Researcher: The target is the head-to-tail stopper: MSSRTISVPDIASESPLYEQSKKWLAENGIDENRVPLESVIVVTDESITYERIVLDENGVPVIGNGQYIQRESVTIPKLSAPETFGL

The starting nanobody, numbered sequentially rather than by an antibody scheme, is: QVQLQESGGGVVGPGGSLRLACAFSGRLYSIDLMAWFRQTPGEERDFVAAILLSDGRTSYGDFVEGRFTITRDNAKNTVNLQMNFLKPEDTADYYCAAIDPRRDRYGFEYWGQGTQVTVSS

A model of the two together, with the target as the first chain:
């Protein structure tokens, strides 16, 4: 099994890869607005595992114990390879 | 930089009302989530209420039980907390906080200095 890691660059870094990251996430059905910036995304031959912001029933980020926004790990089928977007 | 300043705290009797305001300034382009927290000495901060600046959707801590309402005024760069039916248990320092939810590696990034609410019998 082969795997690699990718991260969504911070918008403030002005990385040219930010727009390619958005396109790649969208091709895999991932809402980029729920993906923490610079978080680690693990890509295998068949899957993508990423962290996403947990939303409550009103679509507001859930604030967990203390002052932290809750995240959850999600694994989905890979529909499009990151290399297709130069990632 | 983002600066937050709370106001509107004070002393009120049980069952009374207070309206807190949080004025914010600075570069807010990526900030979307504003929240109120409260803290009593020796305890961790409790989440009170949150609002998304982009569309106004809200969330509340369980202890609020419909007594508080968070609102926004994007034209005035303020977020407000209307607190009704106050109980002695609501006595605390109340803090306004702000974050871009996608940058939450260290918790809420920006905090005001706090405003004291005292509910005395």
């Amino acid at each position: 099994m082969s795997s690699r890691t990718i991260s969504v660059p911070d918008i403030a870094s002005e990385s040219p890869l930010y727009e390619q990251s958005k396109k790649w996430l969208a091709e895999n059905g991932i809402d980029e607005n729920r993906v923490p910036l610079e978080s680690v995304i693990v890509v295998t031959d068949e899957s993508i595992t990423y962290e996403r912001i947990v939303l409550d029933e009103n679509g507001v980020p859930v604030i967990g114990n203390g002052q932290y926004i809750q995240r959850e790990s999600v694994t989905i089928p890979k529909l499009s390879a990151p290399e297709t977007f130069g990632l | 930089q983002v600066q937050l300043q709370e106001s509107g705290g004070g002393v009120v009797g049980p069952g009374g009302s207070l309206r807190l305001a949080c004025a914010f300034s600075g570069r807010l382009y990526s900030i979307d989530l504003m929240a109120w927290f409260r803290q009593t000495p020796g305890e961790e901060r409790d989440f009170v209420a949150a609002i998304l600046l982009s569309d106004g959707r809200t969330s509340y801590g369980d202890f609020v039980e419909g007594r508080f309402t968070i609102t926004r005024d994007n034209a005035k760069n303020t977020v407000n907390l209307q607190m009704n039916f106050l109980k002695p248990e609501d006595t605390a320092d109340y803090y306004c906080a702000a974050i871009d939810p996608r940058r939450d590696r260290y918790g809420f990034e920006y905090w005001g200095q706090g405003t004291q609410v005292t509910v005395s019998s």

Modeller: All structures and mutation effects here are inferred from computational predictions, not measured.

Researcher: The first design is R102T/R105G/F108D, in the binder's CDR3. R102 contacts target Y18, N33 and L37, R105 forms a salt bridge with target E38, and F108 meets target I63 and Q67. Better, worse or a tie?

Modeller: Far worse, by prediction. No reliable bound pose emerges. Removing two arginines and an aromatic ring probably strips away too much interface, though their individual costs cannot be separated.

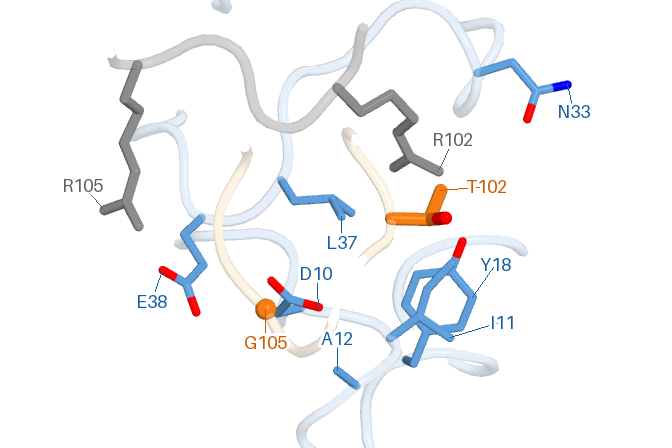
R102T and R105G laid onto the earlier pose near target Y18, N33, L37 and E38, with old side chains gray, new ones orange and target residues blue. Only one of the repeated predictions is pictured each time, with dashes for its possible hydrogen bonds; the text counts only contacts that most of the models share.

Researcher: Binder L33, in CDR1, rests against target P61 and I69. Is L33F affinity-enhancing, affinity-reducing or neutral?

Modeller: It is predicted to be neutral, so leucine stays. The ring additionally reaches target V60 and I63, while binder S59 loses its hydrogen bond to target D56. These changes may offset each other.

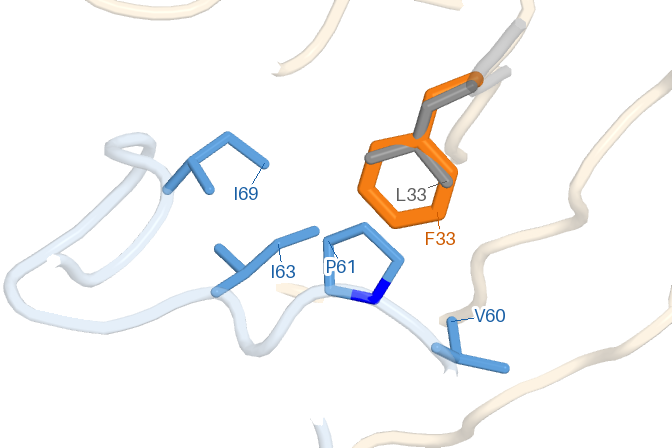
L33F with target V60, P61, I63 and I69.

Researcher: That S59, in CDR2, touches target V60 as well as bonding to D56. What happens to binding with S59->R?

Modeller: It is expected to go down. Arginine forms a salt bridge with target D56 and lies against V60 and V62. Those contacts look favorable and do not explain the loss.

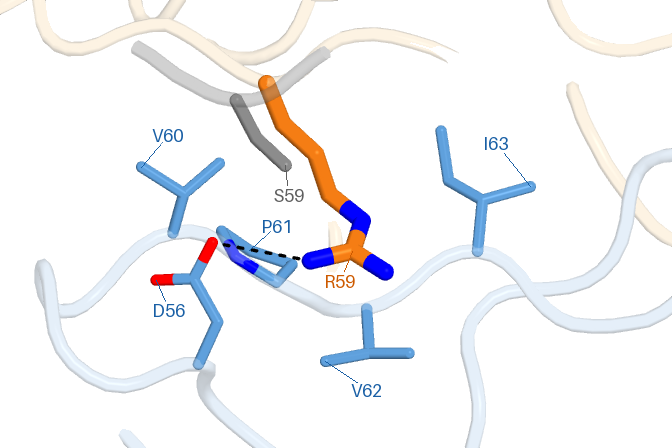
S59->R with target D56, V60 and V62.

Researcher: Binder I99, in CDR3, sits against target I69. How does I99->T compare?

Modeller: It is predicted to be better and becomes the baseline. Threonine only grazes target I69, so added contact is not the explanation. A smaller, more polar residue may suit the base of this binder loop.

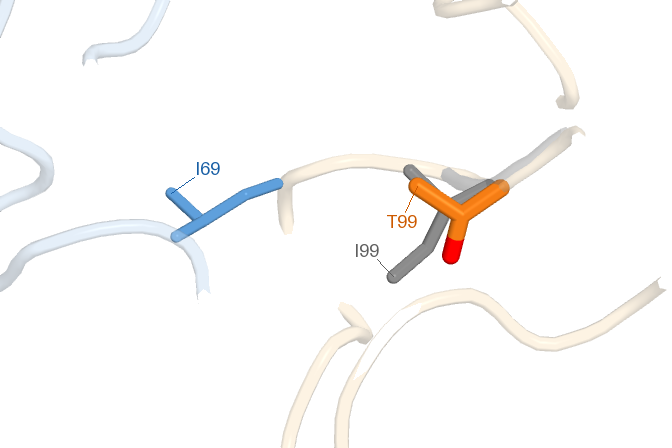
I99->T with target I69.

Researcher: L33->V/R57->Y/R103->E spans all three CDRs. L33 touches target P61 and I69. R57 bonds to the backbone of target N58 and touches G59. R103 pairs with target D10 and rests on L37. How would you classify it?

Modeller: As affinity-reducing in the prediction. V33 retains only target P61, Y57 just brushes target N58 and V60, and E103 keeps target L37 but loses the salt bridge. Thinner packing, the missing hydrogen bond and an acid near target D10 could each contribute.

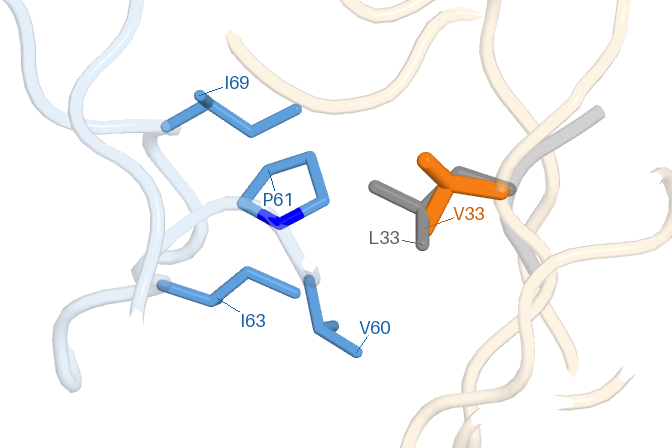
L33->V with target V60, P61, I63 and I69.

Researcher: Next is L33->F/P101->V/Y106->D. L33 still meets target P61 and I69. In CDR3, P101 touches target P61, while Y106 skims target Q67 and Y68. Where does binding go?

Modeller: Predicted binding goes up, and all three mutations join the baseline. F33 covers target V60, P61, I63 and I69, V101 reaches target I53, P61 and I69, and D106 hardly meets target Y68. Fuller coverage of this hydrophobic patch plausibly outweighs the hydrogen bonds lost elsewhere, but no single mutation can take the credit.

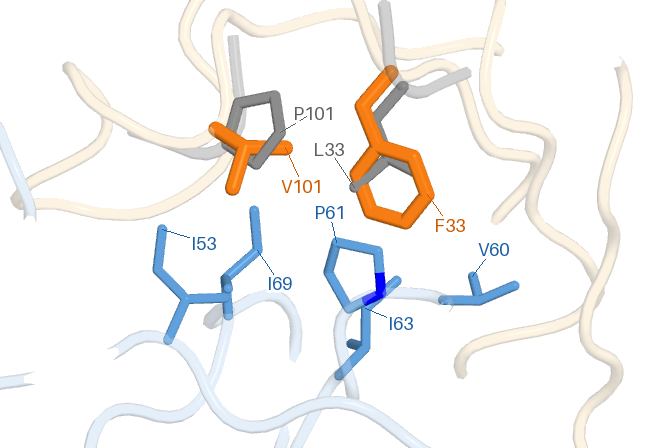
L33->F/P101->V with target I53, V60, P61, I63 and I69.

Researcher: Binder D104, in CDR3, lies against target I69 and bonds through its backbone to target R71. Does D104->S win, lose or tie?

Modeller: The prediction is a tie, so aspartate stays. Serine has little contact with either residue, and the neighboring binder arginines lose polar links to target Y18, D10 and L37. The contacts do not explain why this is tolerated.

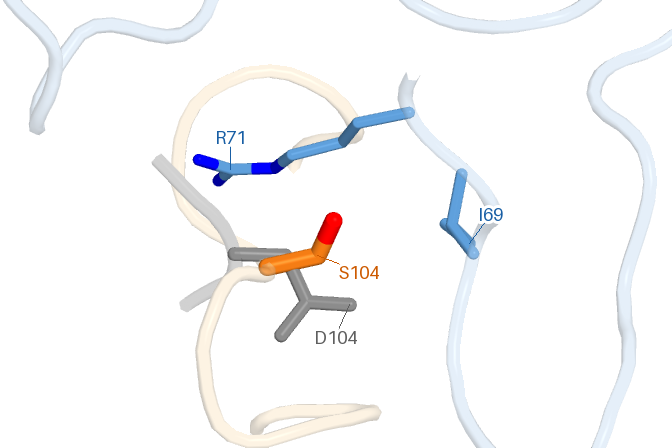
D104->S with target I69 and R71.

Researcher: Binder T58, in CDR2, only brushes target N58 and V60. What is the effect of T58->Q on affinity?

Modeller: Neutral, as modelled, and the mutation is not kept. Glutamine merely grazes target V60, which suggests a peripheral position, although binder R57 and R105 lose some packing.

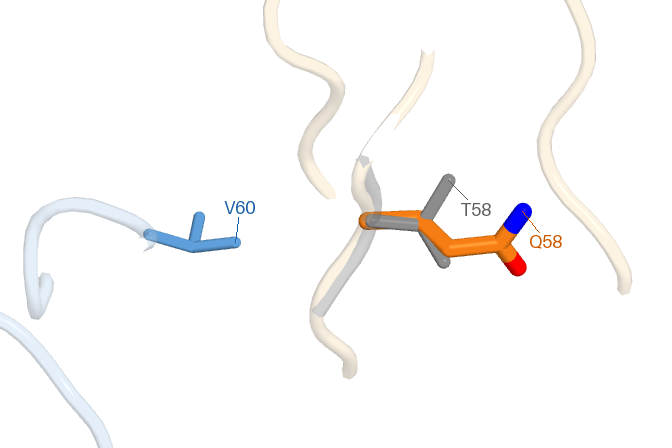
T58->Q with target V60.

Researcher: Binder F33 now spans target V60, P61, I63 and I69. What does F33->V do to binding?

Modeller: It is expected to fall. Valine makes no consistent target contact, although binder S59 regains its bond to target D56. The side chain is probably too short to span the patch.

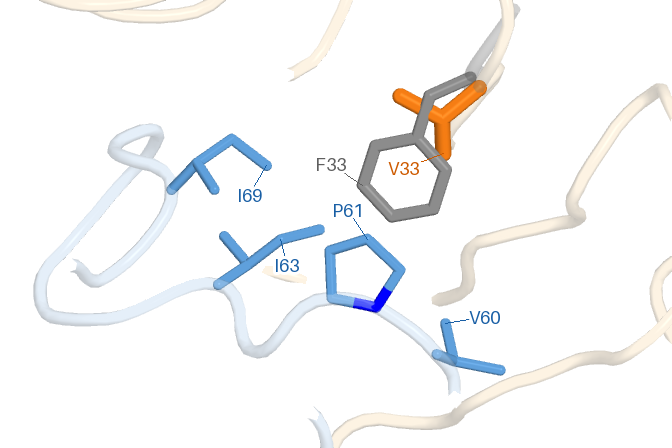
F33->V with target V60, P61, I63 and I69.

Researcher: Binder R102 hydrogen-bonds to target Y18 and the backbones of E32 and V35. It also lies against target N33 and L37, pairing backbones with the latter. How does R102->H fare?

Modeller: Worse, in the prediction. Histidine keeps target L37, bonds to the backbone of N33 and touches I53, but loses the bonds to Y18, E32 and V35. It seems unable to match arginine's reach and spread of hydrogen-bond donors.

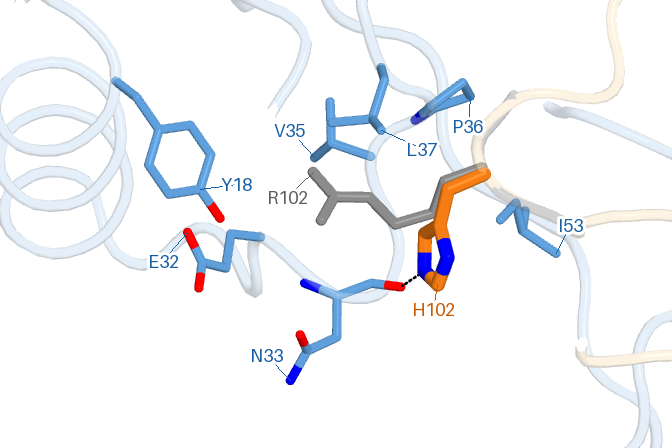
R102->H with target Y18, E32, N33, V35, L37 and I53.

Researcher: R102->N replaces the same arginine, with the same contacts, by a small amide. Enhancing, reducing or neutral?

Modeller: It reduces predicted affinity. Only the backbone pairing with target L37 survives. As with histidine, polarity alone appears insufficient without arginine's length and charge.

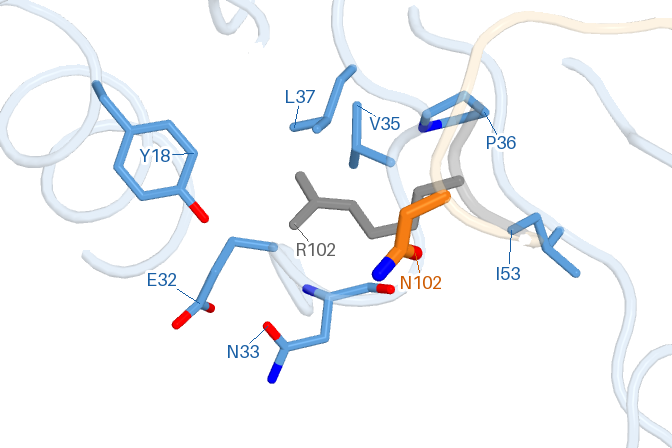
R102->N with target Y18, E32, V35 and L37.

Researcher: Back at binder D104, beside target I69 and R71, how does binding respond to D104->G?

Modeller: It is expected to stay put, and the baseline is unchanged. Glycine scarcely touches target R71, and the same neighboring polar links disappear as with serine. The aspartate side chain seems dispensable here.

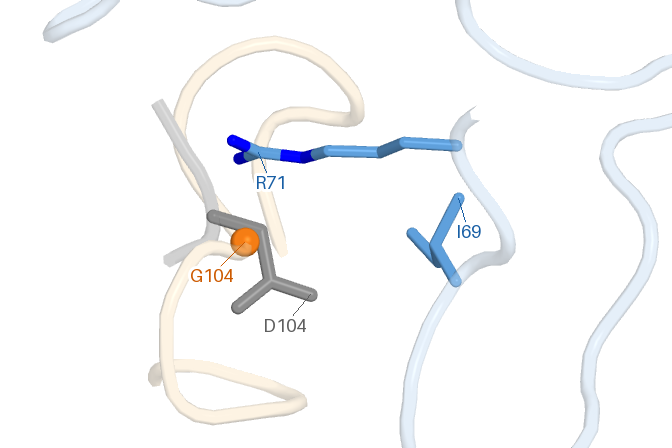
D104->G with target I69 and R71.

Researcher: Binder L52, in CDR2, rests on target V60 and P61. Is L52->W better, worse or level?

Modeller: It is computed to be better and becomes the baseline. Tryptophan keeps both contacts and adds a hydrogen bond to the backbone of target G59. Binder R57 also trades packing for a bond to that backbone. The indole probably suits this loop by offering both a broad hydrophobic face and an NH donor.

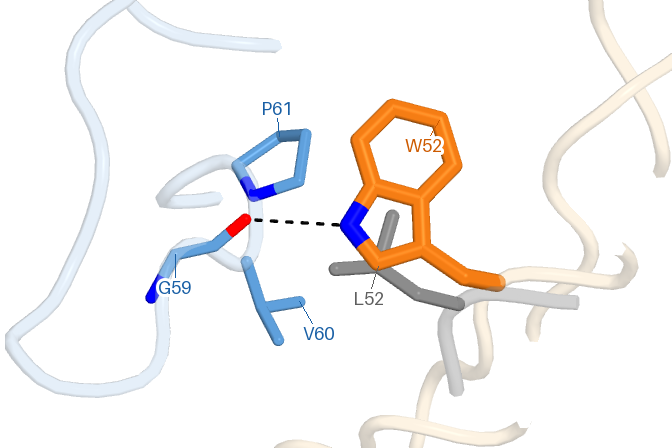
L52->W with target G59, V60 and P61.

Researcher: In this baseline, binder F33 contacts target V60 and P61. Which class does F33->M fall into?

Modeller: Strongly affinity-reducing, by prediction. Methionine holds only target P61, and binder W52 loses both its bond to target G59 and its contact with V60. The rigid phenyl ring may help seat the tryptophan in a way a flexible chain cannot.

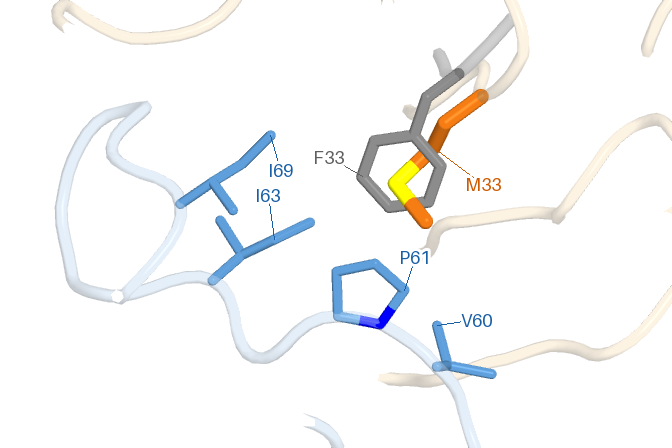
F33->M with target V60, P61, I63 and I69.

Researcher: Binder R103 lies against target D10 and L37, forming a salt bridge with the aspartate. What happens with R103->H?

Modeller: Modelled binding goes down. Histidine finds no lasting target contact, and binder R102, R105 and F108 lose interactions too. Being shorter and mostly uncharged, it probably cannot hold this part of CDR3 against the target.

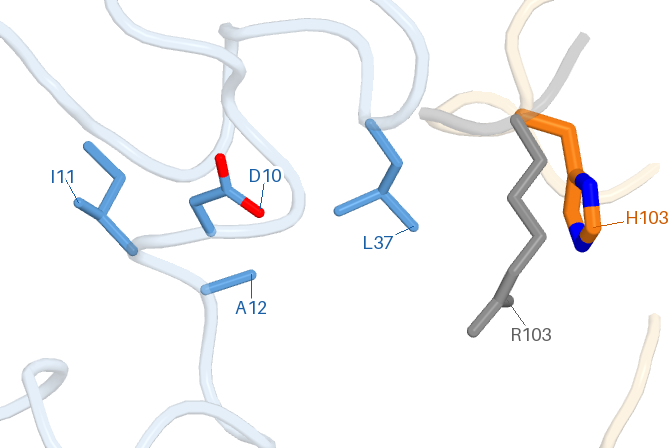
R103->H with target D10 and L37.

Researcher: Binder D104 still touches target I69 and bonds through its backbone to target R71. How would you rate D104->T?

Modeller: It is predicted to be worse. Threonine keeps target I69 but loses the R71 bond, and binder R105 loses its bond to the backbone of target L37. Since serine and glycine tie, threonine's branching may strain the loop, though those comparisons use the earlier baseline.

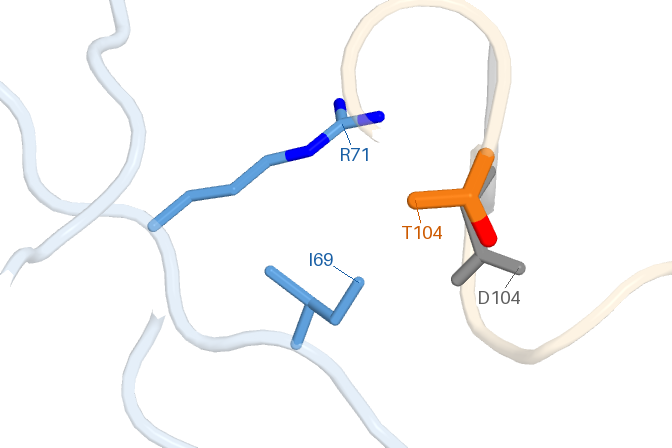
D104->T with target I69 and R71.

Researcher: Which design is best overall?

Modeller: The one carrying L33->F/L52->W/I99->T/P101->V/Y106->D, predicted to be far better than the start, with a confidently modelled interface: QVQLQESGGGVVGPGGSLRLACAFSGRLYSIDFMAWFRQTPGEERDFVAAIWLSDGRTSYGDFVEGRFTITRDNAKNTVNLQMNFLKPEDTADYYCAATDVRRDRDGFEYWGQGTQVTVSS

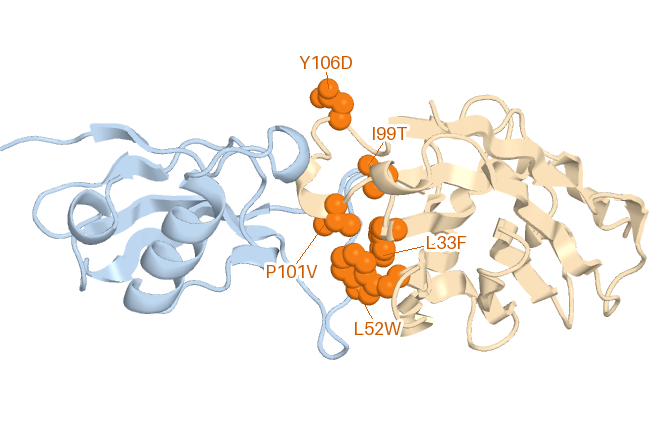
The whole final complex, with the target pale blue, the binder pale orange and side chains that differ from the start as orange spheres.

Researcher: What does this target want from a binder?

Modeller: The predictions favor hydrophobic coverage of target I53, V60, P61, I63 and I69. Binder F33, W52, V101 and F108 supply it, supported by framework F37 and F47. Aromatic rings at 33 and 52 appear to work together, with the tryptophan also bonding to the target backbone.

They also favor arginine at binder 102, reaching target Y18 and the backbones of E32 and V35, and at binder 103, facing target D10 and L37. Binder 58 tolerates glutamine, and 104 tolerates serine or glycine. They disfavor valine or methionine at binder 33, shorter replacements for either arginine, threonine at 104, and arginine at 59 despite its salt bridge.